# Designing a nanobody against a bacterial redoxin

An aspartate sits in a surface loop of this redoxin from Gammaproteobacteria, with lysines and an arginine nearby. The patch around it is the site for a 116-residue nanobody.

Target sequence: MTKRNLIRWMAAALFVPGLLIGSATFAKTETLNGPAPDFKLPMAGKKVLKLSDLKGDVVMINFWASWCGPCREEMPLIEGIYQKYKKLGFTVYGVNVDANPKDAQQLLKETGVSFPVGYDTKNKVSELYKVDSMPSTVMVDRKGNMRFLHRGYKPGYEQDYEKQIRQLIRE

Starting nanobody: EVQLVESGGGLVQAGGSLGLSCSASGLISRILYMGWYRQAPGKQREFVARILSNGSTGYADTVKGRFTISRDNAKNTVYLQMNSLKPEDTAVYYCSSRLENGGRYWGQGTLVTVSS

The predicted pose of the binder on its target:
């Protein structure tokens, strides 16, 4: 597991020696490499979405569950990102891991999200991606390669999502 | 429903050129943007080109500089001009449309064969 240190204190500030210049900033994300494992999941309305059919787009794969408080917190923010970038070659593939899709559908109604959601009721896709945190977010580039992994959600992560999405769209 | 109809495939010699077109009909208001994919025998379908709603284009590395995607919004038609064709460009070419709901429609495909 590779961690990336982001140092954002390049502002030219002159400070006393006791200031913690050079303190490592913990990376909120992991850098990934290699092709995203392909999968297809049923969606609402008897539709099926296969990940490999999205090549050419930047894809945010977002693993979530209805019982997950941080998932509920980030979903409206991810929807905003989806609306902003969907016409620019970006999509979200929400992967819901609830055993009962009705629980997922209730949360989708409450948050008002419009991005695509596939139902992984047997946890085959979450197991394929070795998901160990809820939510988990994987950024996939236009060529279908995994680039970034985010475990969990805390306020502020959505800014990193957007920065990464802008980077990948421009490639 | 969105319907996509490709045309323009055929046999062409290496170094030659071919133009493909794809007309969209039906619920076209749901289309975010359109593009082209291709599938060679025994291979996975791969991205070739897309044109976004703002006119921005993108290409697979293997076709950059040789292929050009364009569109005519009045006719709901996208085009793929293929120049300097190589035998490895031989494939069934599919028009695709990306929809607001995350789905993607595909045409039936048009065969392009590039002979050496």
């Amino acid at each position: 597991m590779t961690k990336r240190n982001l140092i954002r204190w390049m502002a030219a500030a002159l400070f006393v020696p006791g200031l913690l210049i050079g303190s490592a900033t913990f990376a909120k994300t992991e850098t990934l490499n290699g092709p995203a494992p392909d999968f297809k999941l049923p969606m609402a309305g008897k539709k099926v979405l296969k990940l490999s059919d999205l090549k050419g787009d930047v894809v945010m794969i977002n693993f979530w569950a209805s019982w997950c408080g941080p998932c509920r917190e980030e979903m409206p923010l991810i929807e905003g990102i989806y609306q902003k970038y969907k016409k620019l070659g970006f999509t979200v593939y929400g992967v819901n891991v609830d055993a009962n899709p009705k629980d997922a559908q209730q949360l989708l109604k409450e948050t008002g999200v419009s991005f695509p959601v596939g139902y992984d009721t047997k946890n085959k896709v979450s197991e394929l991606y070795k998901v160990d945190s809820m939510p988990s977010t994987v950024m996939v580039d236009r060529k279908g390669n995994m680039r970034f992994l985010h475990r969990g959600y805390k306020p502020g992560y959505e800014q990193d999502y957007e920065k990464q999405i802008r980077q990948l769209i421009r490639e | 429903e969105v319907q996509l109809v490709e045309s323009g495939g055929g046999l062409v010699q290496a170094g030659g050129s071919l133009g493909l077109s794809c007309s969209a009909s039906g619920l076209i208001s749901r289309i975010l943007y359109m593009g082209w994919y291709r599938q060679a025998p025994g291979k996975q379908r791969e991205f070739v080109a897309r044109i976004l709603s703002n006119g921005s284009t993108g290409y697979a590395d293997t076709v950059k500089g040789r292929f050009t995607i364009s569109r005519d919004n009045a006719k709901n038609t996208v085009y793929l001009q293929m120049n300097s064709l190589k035998p490895e460009d031989t494939a069934v070419y599919y028009c695709s449309s990306r929809l607001e709901n995350g789905g993607r429609y595909w045409g039936q495909g048009t065969l392009v064969t590039v002979s050496s």

All structures and effects on binding described here come from computation, not from experiment. Residues are numbered sequentially along each chain, without an antibody numbering scheme.

In the starting model, the aspartate, target D57, forms a hydrogen bond with nanobody Y33 and salt bridges with nanobody R98 and R104. The nanobody's CDR1 and CDR2 loops lie against the target loop from K86 to G89, while its framework meets target D53, K55, G56 and K143. Each mutant is compared with the parent sequence, meaning the best design so far.

## L52→W

What happens when a leucine in CDR2 becomes tryptophan?

Prediction: The mutant ranks worse. In the parent sequence, L52 rests against target L88, a simple pairing of two nonpolar side chains. With tryptophan, the model cannot place the nanobody reliably, so there are no new contacts to inspect. The large, rigid ring may fit poorly where leucine sits. L52 stays.

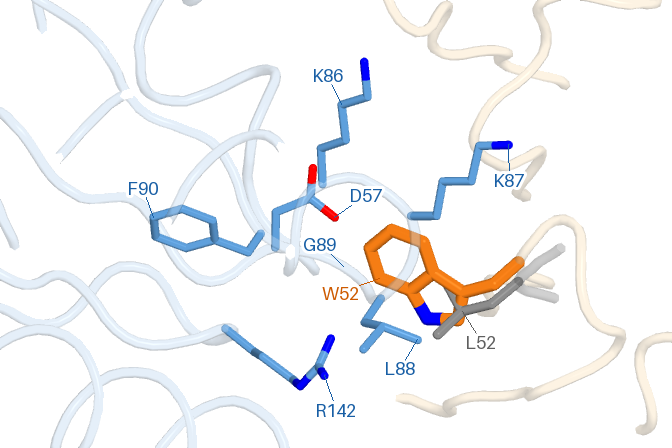
L52→W laid onto the parent's pose near target K87, L88 and G89, with the old side chain gray, the new one orange and target residues blue. These views use one predicted model apiece and draw its polar contacts as dashes; the description keeps to bonds found in a majority of the models.

## R50→K

Can lysine stand in for arginine in CDR2?

Prediction: Binding is predicted to be impaired. Nanobody R50 lies close to target R142, a pairing of like charges. Lysine keeps the charge but gives up arginine's flat guanidinium group, which can donate several hydrogen bonds. The mutant's pose is uncertain, and the parent's contacts do not explain the loss. R50 is retained.

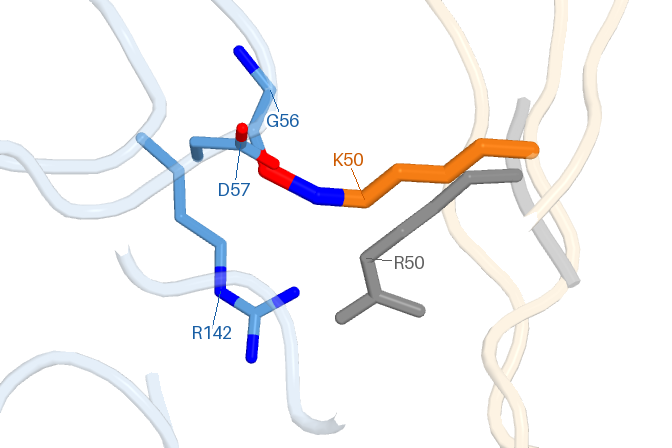
R50→K with target G56, D57 and R142.

## Y105→M

How does the design respond to methionine in place of a CDR3 tyrosine?

Prediction: The modelled interaction gets stronger. Neither side chain at position 105 keeps a steady contact with the target. The gains appear elsewhere: nanobody Y33 now leans on target K87, and nanobody S53 forms a hydrogen bond with that lysine's backbone. The effect is probably indirect, perhaps a change in how CDR3 settles. M105 joins the parent sequence.

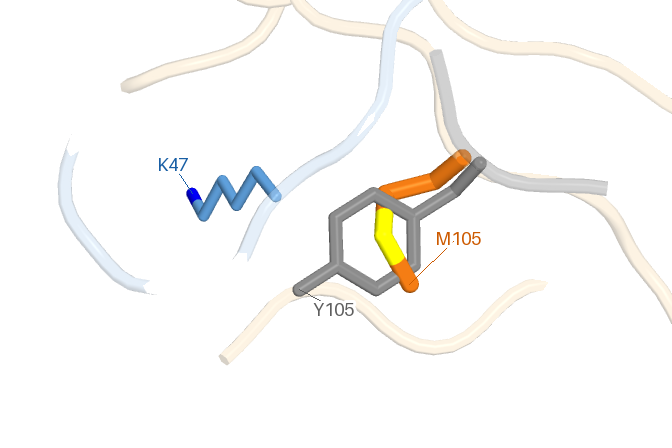
Y105→M with target K47.

## R50→L

What if the CDR2 arginine becomes an uncharged leucine?

Prediction: This mutant ranks far worse. In the current parent, R50 donates a hydrogen bond to the backbone of target G56 while still lying near target R142. Leucine removes the like charge, but its side chain cannot form hydrogen bonds, and no dependable pose emerges. Since lysine also falls short, arginine's particular reach and shape may matter more than the nearby repulsion. The parent keeps R50.

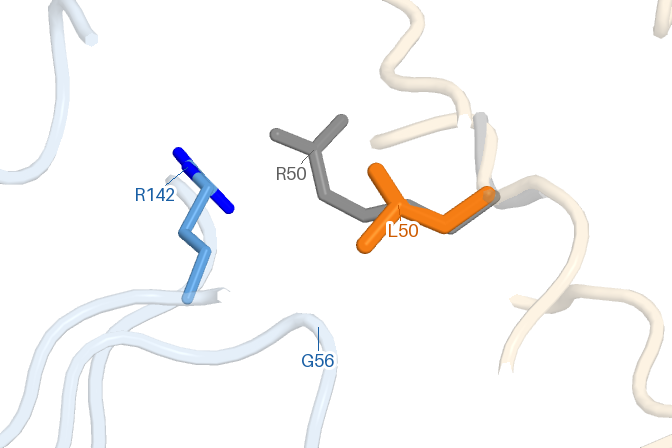
R50→L with target G56 and R142.

## L32→W

What does tryptophan do in place of a CDR1 leucine?

Prediction: By the model, the mutant is much less likely to bind. Nanobody L32 lies against target K86 and K87. Although lysines end in a charge, their long carbon stems make good partners for a nonpolar side chain. The tryptophan mutant has no trustworthy placement, so crowding at this loop is only a possible explanation. L32 remains.

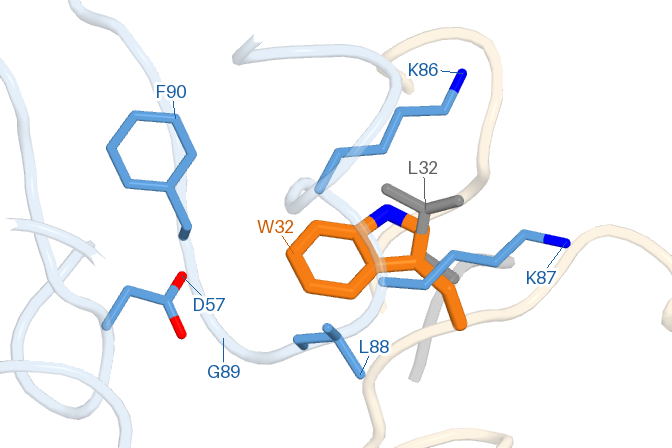
L32→W laid onto the parent's pose near target K86, K87, L88 and G89.

## G103→L

What follows when a CDR3 glycine becomes leucine?

Prediction: Predicted affinity increases. G103 has no lasting contact with the target, whereas leucine reaches K47 on a target strand, plausibly covering its carbon stem.

The rest of the interface shifts too. Nanobody R45 gains a salt bridge with target D53, and both R98 and the G102 backbone gain hydrogen bonds to target Y82. Nanobody Y33 loses its packing against target D57, and the bond from nanobody S53 to the target K87 backbone disappears. Leucine may both add contact surface and restrict a flexible loop. L103 is carried forward.

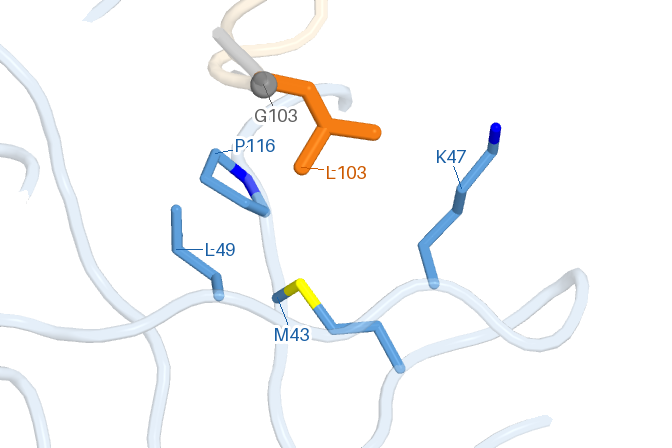
G103→L with target M43, K47, L49 and P116.

## R104→Y

How does tyrosine compare with arginine at the next CDR3 position?

Prediction: The mutant ranks better. R104 forms a salt bridge with target D57 and a hydrogen bond to the backbone of target D53. Tyrosine gives up both, instead setting its ring against target L54 and forming a hydrogen bond with D57. With nanobody R98 also serving that aspartate, a second positive charge may be unnecessary. Y104 enters the parent sequence.

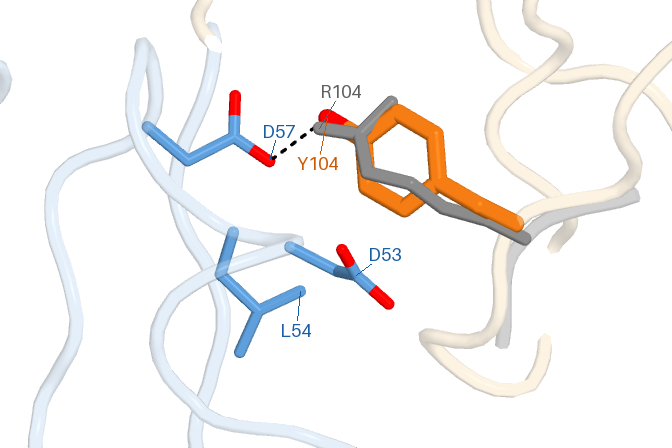
R104→Y with target D53, L54 and D57.

## L32→W in the updated parent

How does the CDR1 tryptophan fare now that CDR3 has changed further?

Prediction: The modelled interaction becomes much weaker. L32 still nestles against target K86 and K87 in the parent, and replacing it again leaves the pose unresolved. The same result in two backgrounds suggests a local problem with tryptophan that the CDR3 mutations do not offset. Leucine is kept.

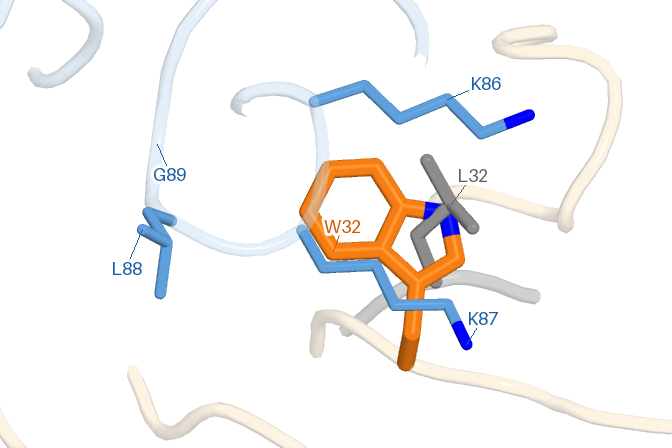
L32→W with target K86, K87, L88 and G89.

## E100→D

Does it matter if a CDR3 glutamate is shortened to aspartate?

Prediction: The ranking is about the same. Both residues form a hydrogen bond to target Y82 through their backbone, which helps explain why side-chain length makes little difference. The mutant loses the bond between nanobody R98 and target Y82 at no clear cost. The parent keeps E100.

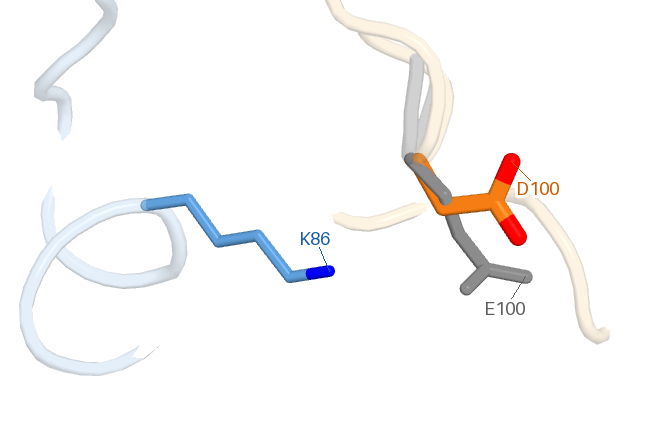
E100→D with target K86.

## Y104→N

What happens when the new CDR3 tyrosine becomes a small, polar asparagine?

Prediction: Binding is predicted to improve. Asparagine gives up tyrosine's contacts with target L54 and D57 and forms a hydrogen bond to the target D53 backbone, as the original arginine did. Nanobody Y37 gains contact with target D53, and nanobody E100 gains a salt bridge with target K86. Three other contacts go: nanobody Y33 with target K87, R50 with the target G56 backbone, and R98 with target Y82.

Both neutral replacements at 104 improve the ranking, and the smaller may let its neighbours sit more comfortably. The lost G56 bond also suggests that this bond alone does not explain the preference for R50. N104 is adopted.

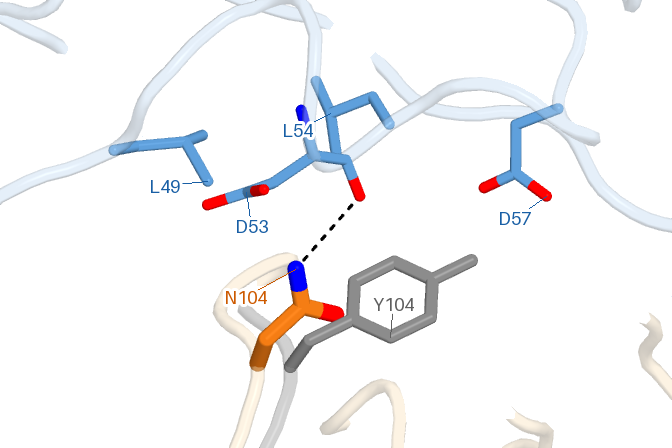
Y104→N with target L49, D53, L54 and D57.

## Y33→L

Can leucine take over from the tyrosine in CDR1?

Prediction: Predicted affinity decreases sharply. Y33 offers a hydrogen bond to target D57 and lies against target G89, where the lack of a side chain lets a ring approach closely. Leucine is shorter, has no hydroxyl and only grazes both residues. The salt bridge from nanobody E100 to target K86 is lost as well. Tyrosine's combination of reach, flat surface and hydroxyl appears important, and Y33 stays.

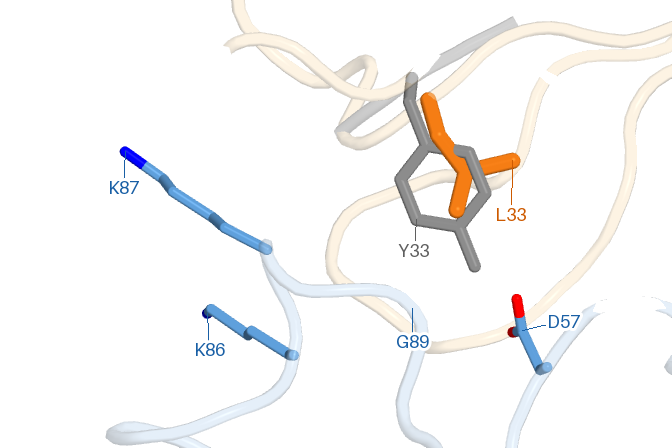
Y33→L with target D57, K86, K87 and G89.

## L52→H

What does histidine bring to the CDR2 position tested earlier with tryptophan?

Prediction: The mutant ranks far worse. Histidine keeps leucine's contact with target L88 and adds a hydrogen bond to the target K87 backbone. Nanobody R50 regains its bond to the target G56 backbone, while E100 loses its salt bridge with target K86.

These contacts do not readily explain so large a drop. Taken with the tryptophan result, it suggests that an aliphatic side chain suits target L88 better than a rigid ring bearing polar nitrogen. L52 is retained.

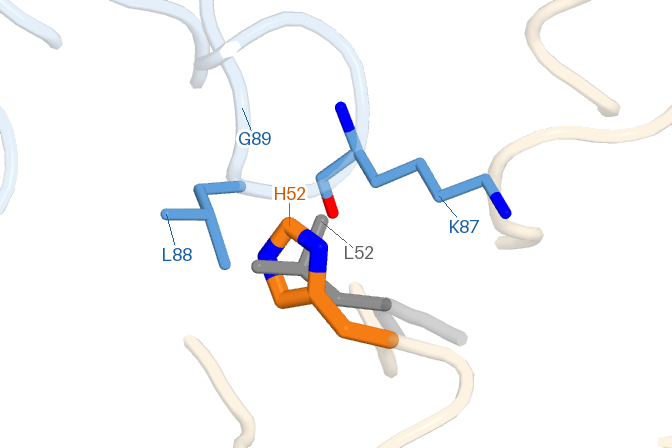
L52→H with target K87, L88 and G89.

## L103→G

What if position 103 in CDR3 returns to its original glycine?

Prediction: The modelled interaction gets weaker. In this parent, L103 touches both K47 and L49 of the target, and glycine maintains neither contact. The reversal supports the idea that leucine contributes through nonpolar packing, even after the changes at neighbouring position 104. L103 remains.

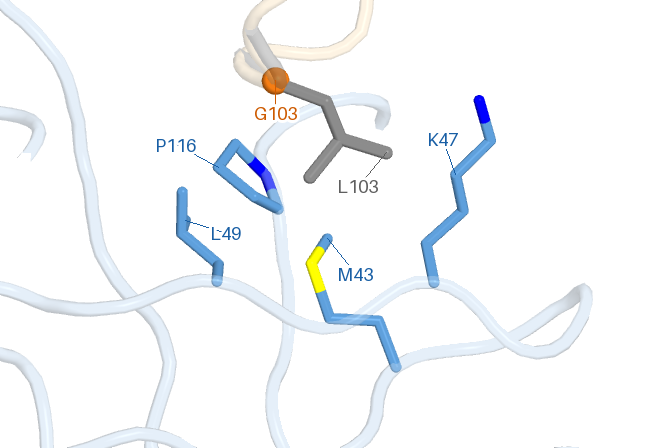
L103→G with target M43, K47, L49 and P116.

## N101→D

How does the design respond when a CDR3 asparagine becomes negatively charged?

Prediction: Predicted affinity is essentially unchanged. Asparagine and aspartate are similar in shape, and each only brushes target Y82, S114, F115 and P116. None of these offers the new charge a positive partner. Nanobody Y33 regains contact with target K87, without a clear benefit. The parent keeps N101.

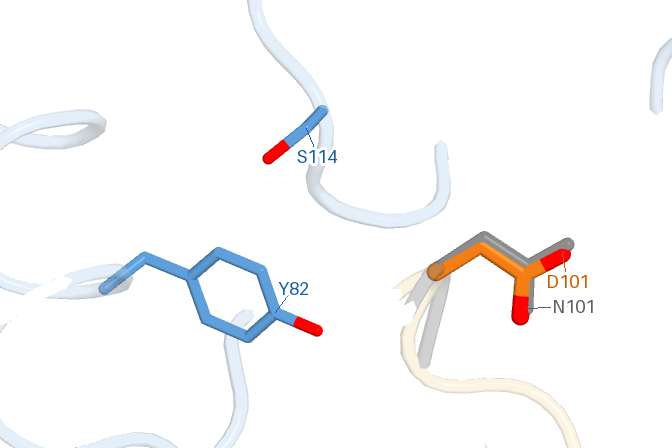
N101→D with target Y82 and S114.

## L103→E

How does glutamate compare with leucine at CDR3 position 103?

Prediction: By the model, this mutant is less likely to bind. Glutamate still lies against target K47 and adds a salt bridge to it, but loses leucine's contact with target L49. Nanobody R50 also recovers its bond to the target G56 backbone.

A surface salt bridge competes with water and may not repay the lost nonpolar contact. That reading fits the glycine result too, since leucine alone among the three reaches both target residues. L103 stays.

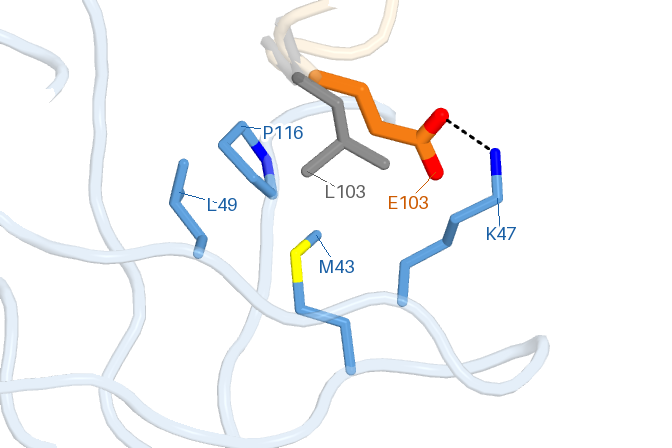
L103→E with target M43, K47, L49 and P116.

## What this target wants from a binder

The best design carries G103→L + R104→N + Y105→M, all in CDR3. It ranks far better than the starting nanobody, and its interface is modelled with confidence.

Final nanobody: EVQLVESGGGLVQAGGSLGLSCSASGLISRILYMGWYRQAPGKQREFVARILSNGSTGYADTVKGRFTISRDNAKNTVYLQMNSLKPEDTAVYYCSSRLENGLNMWGQGTLVTVSS

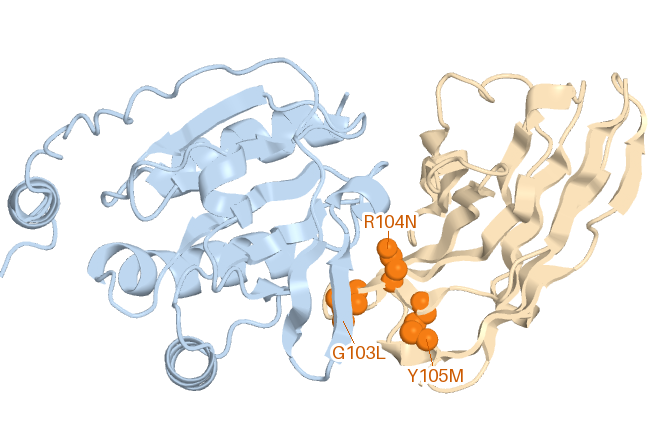
The whole final complex, with the target pale blue, the nanobody pale orange and the side chains that differ from the start as orange spheres.

Around target D57, the predictions favor nanobody Y33, which bonds to the aspartate and covers target G89. Nanobody R98 supplies the salt bridge and touches target L54, though it is never mutated here. At 104 they favor a small, neutral side chain that can form a hydrogen bond with the target D53 backbone.

They also favor leucine at three nanobody positions: 32 against target K86 and K87, 52 against target L88, and 103 against target K47 and L49. Arginine is preferred at 50 despite the nearby target R142, and methionine over tyrosine at 105, both for reasons the contacts leave unclear. Positions 100 and 101 tolerate the conservative swaps tried.

The framework completes the modelled interface, although its contribution is untested. Nanobody Y37, R45 and W106 gather around target D53, F47 lies against target K55 and G56, and D61 pairs with target K143.

The predictions argue against tryptophan at 32, tryptophan or histidine at 52, leucine at 33, lysine or leucine at 50, and glycine or glutamate at 103. On this surface, an added hydrogen bond or salt bridge is no guarantee of stronger predicted binding when it displaces a well-fitting leucine.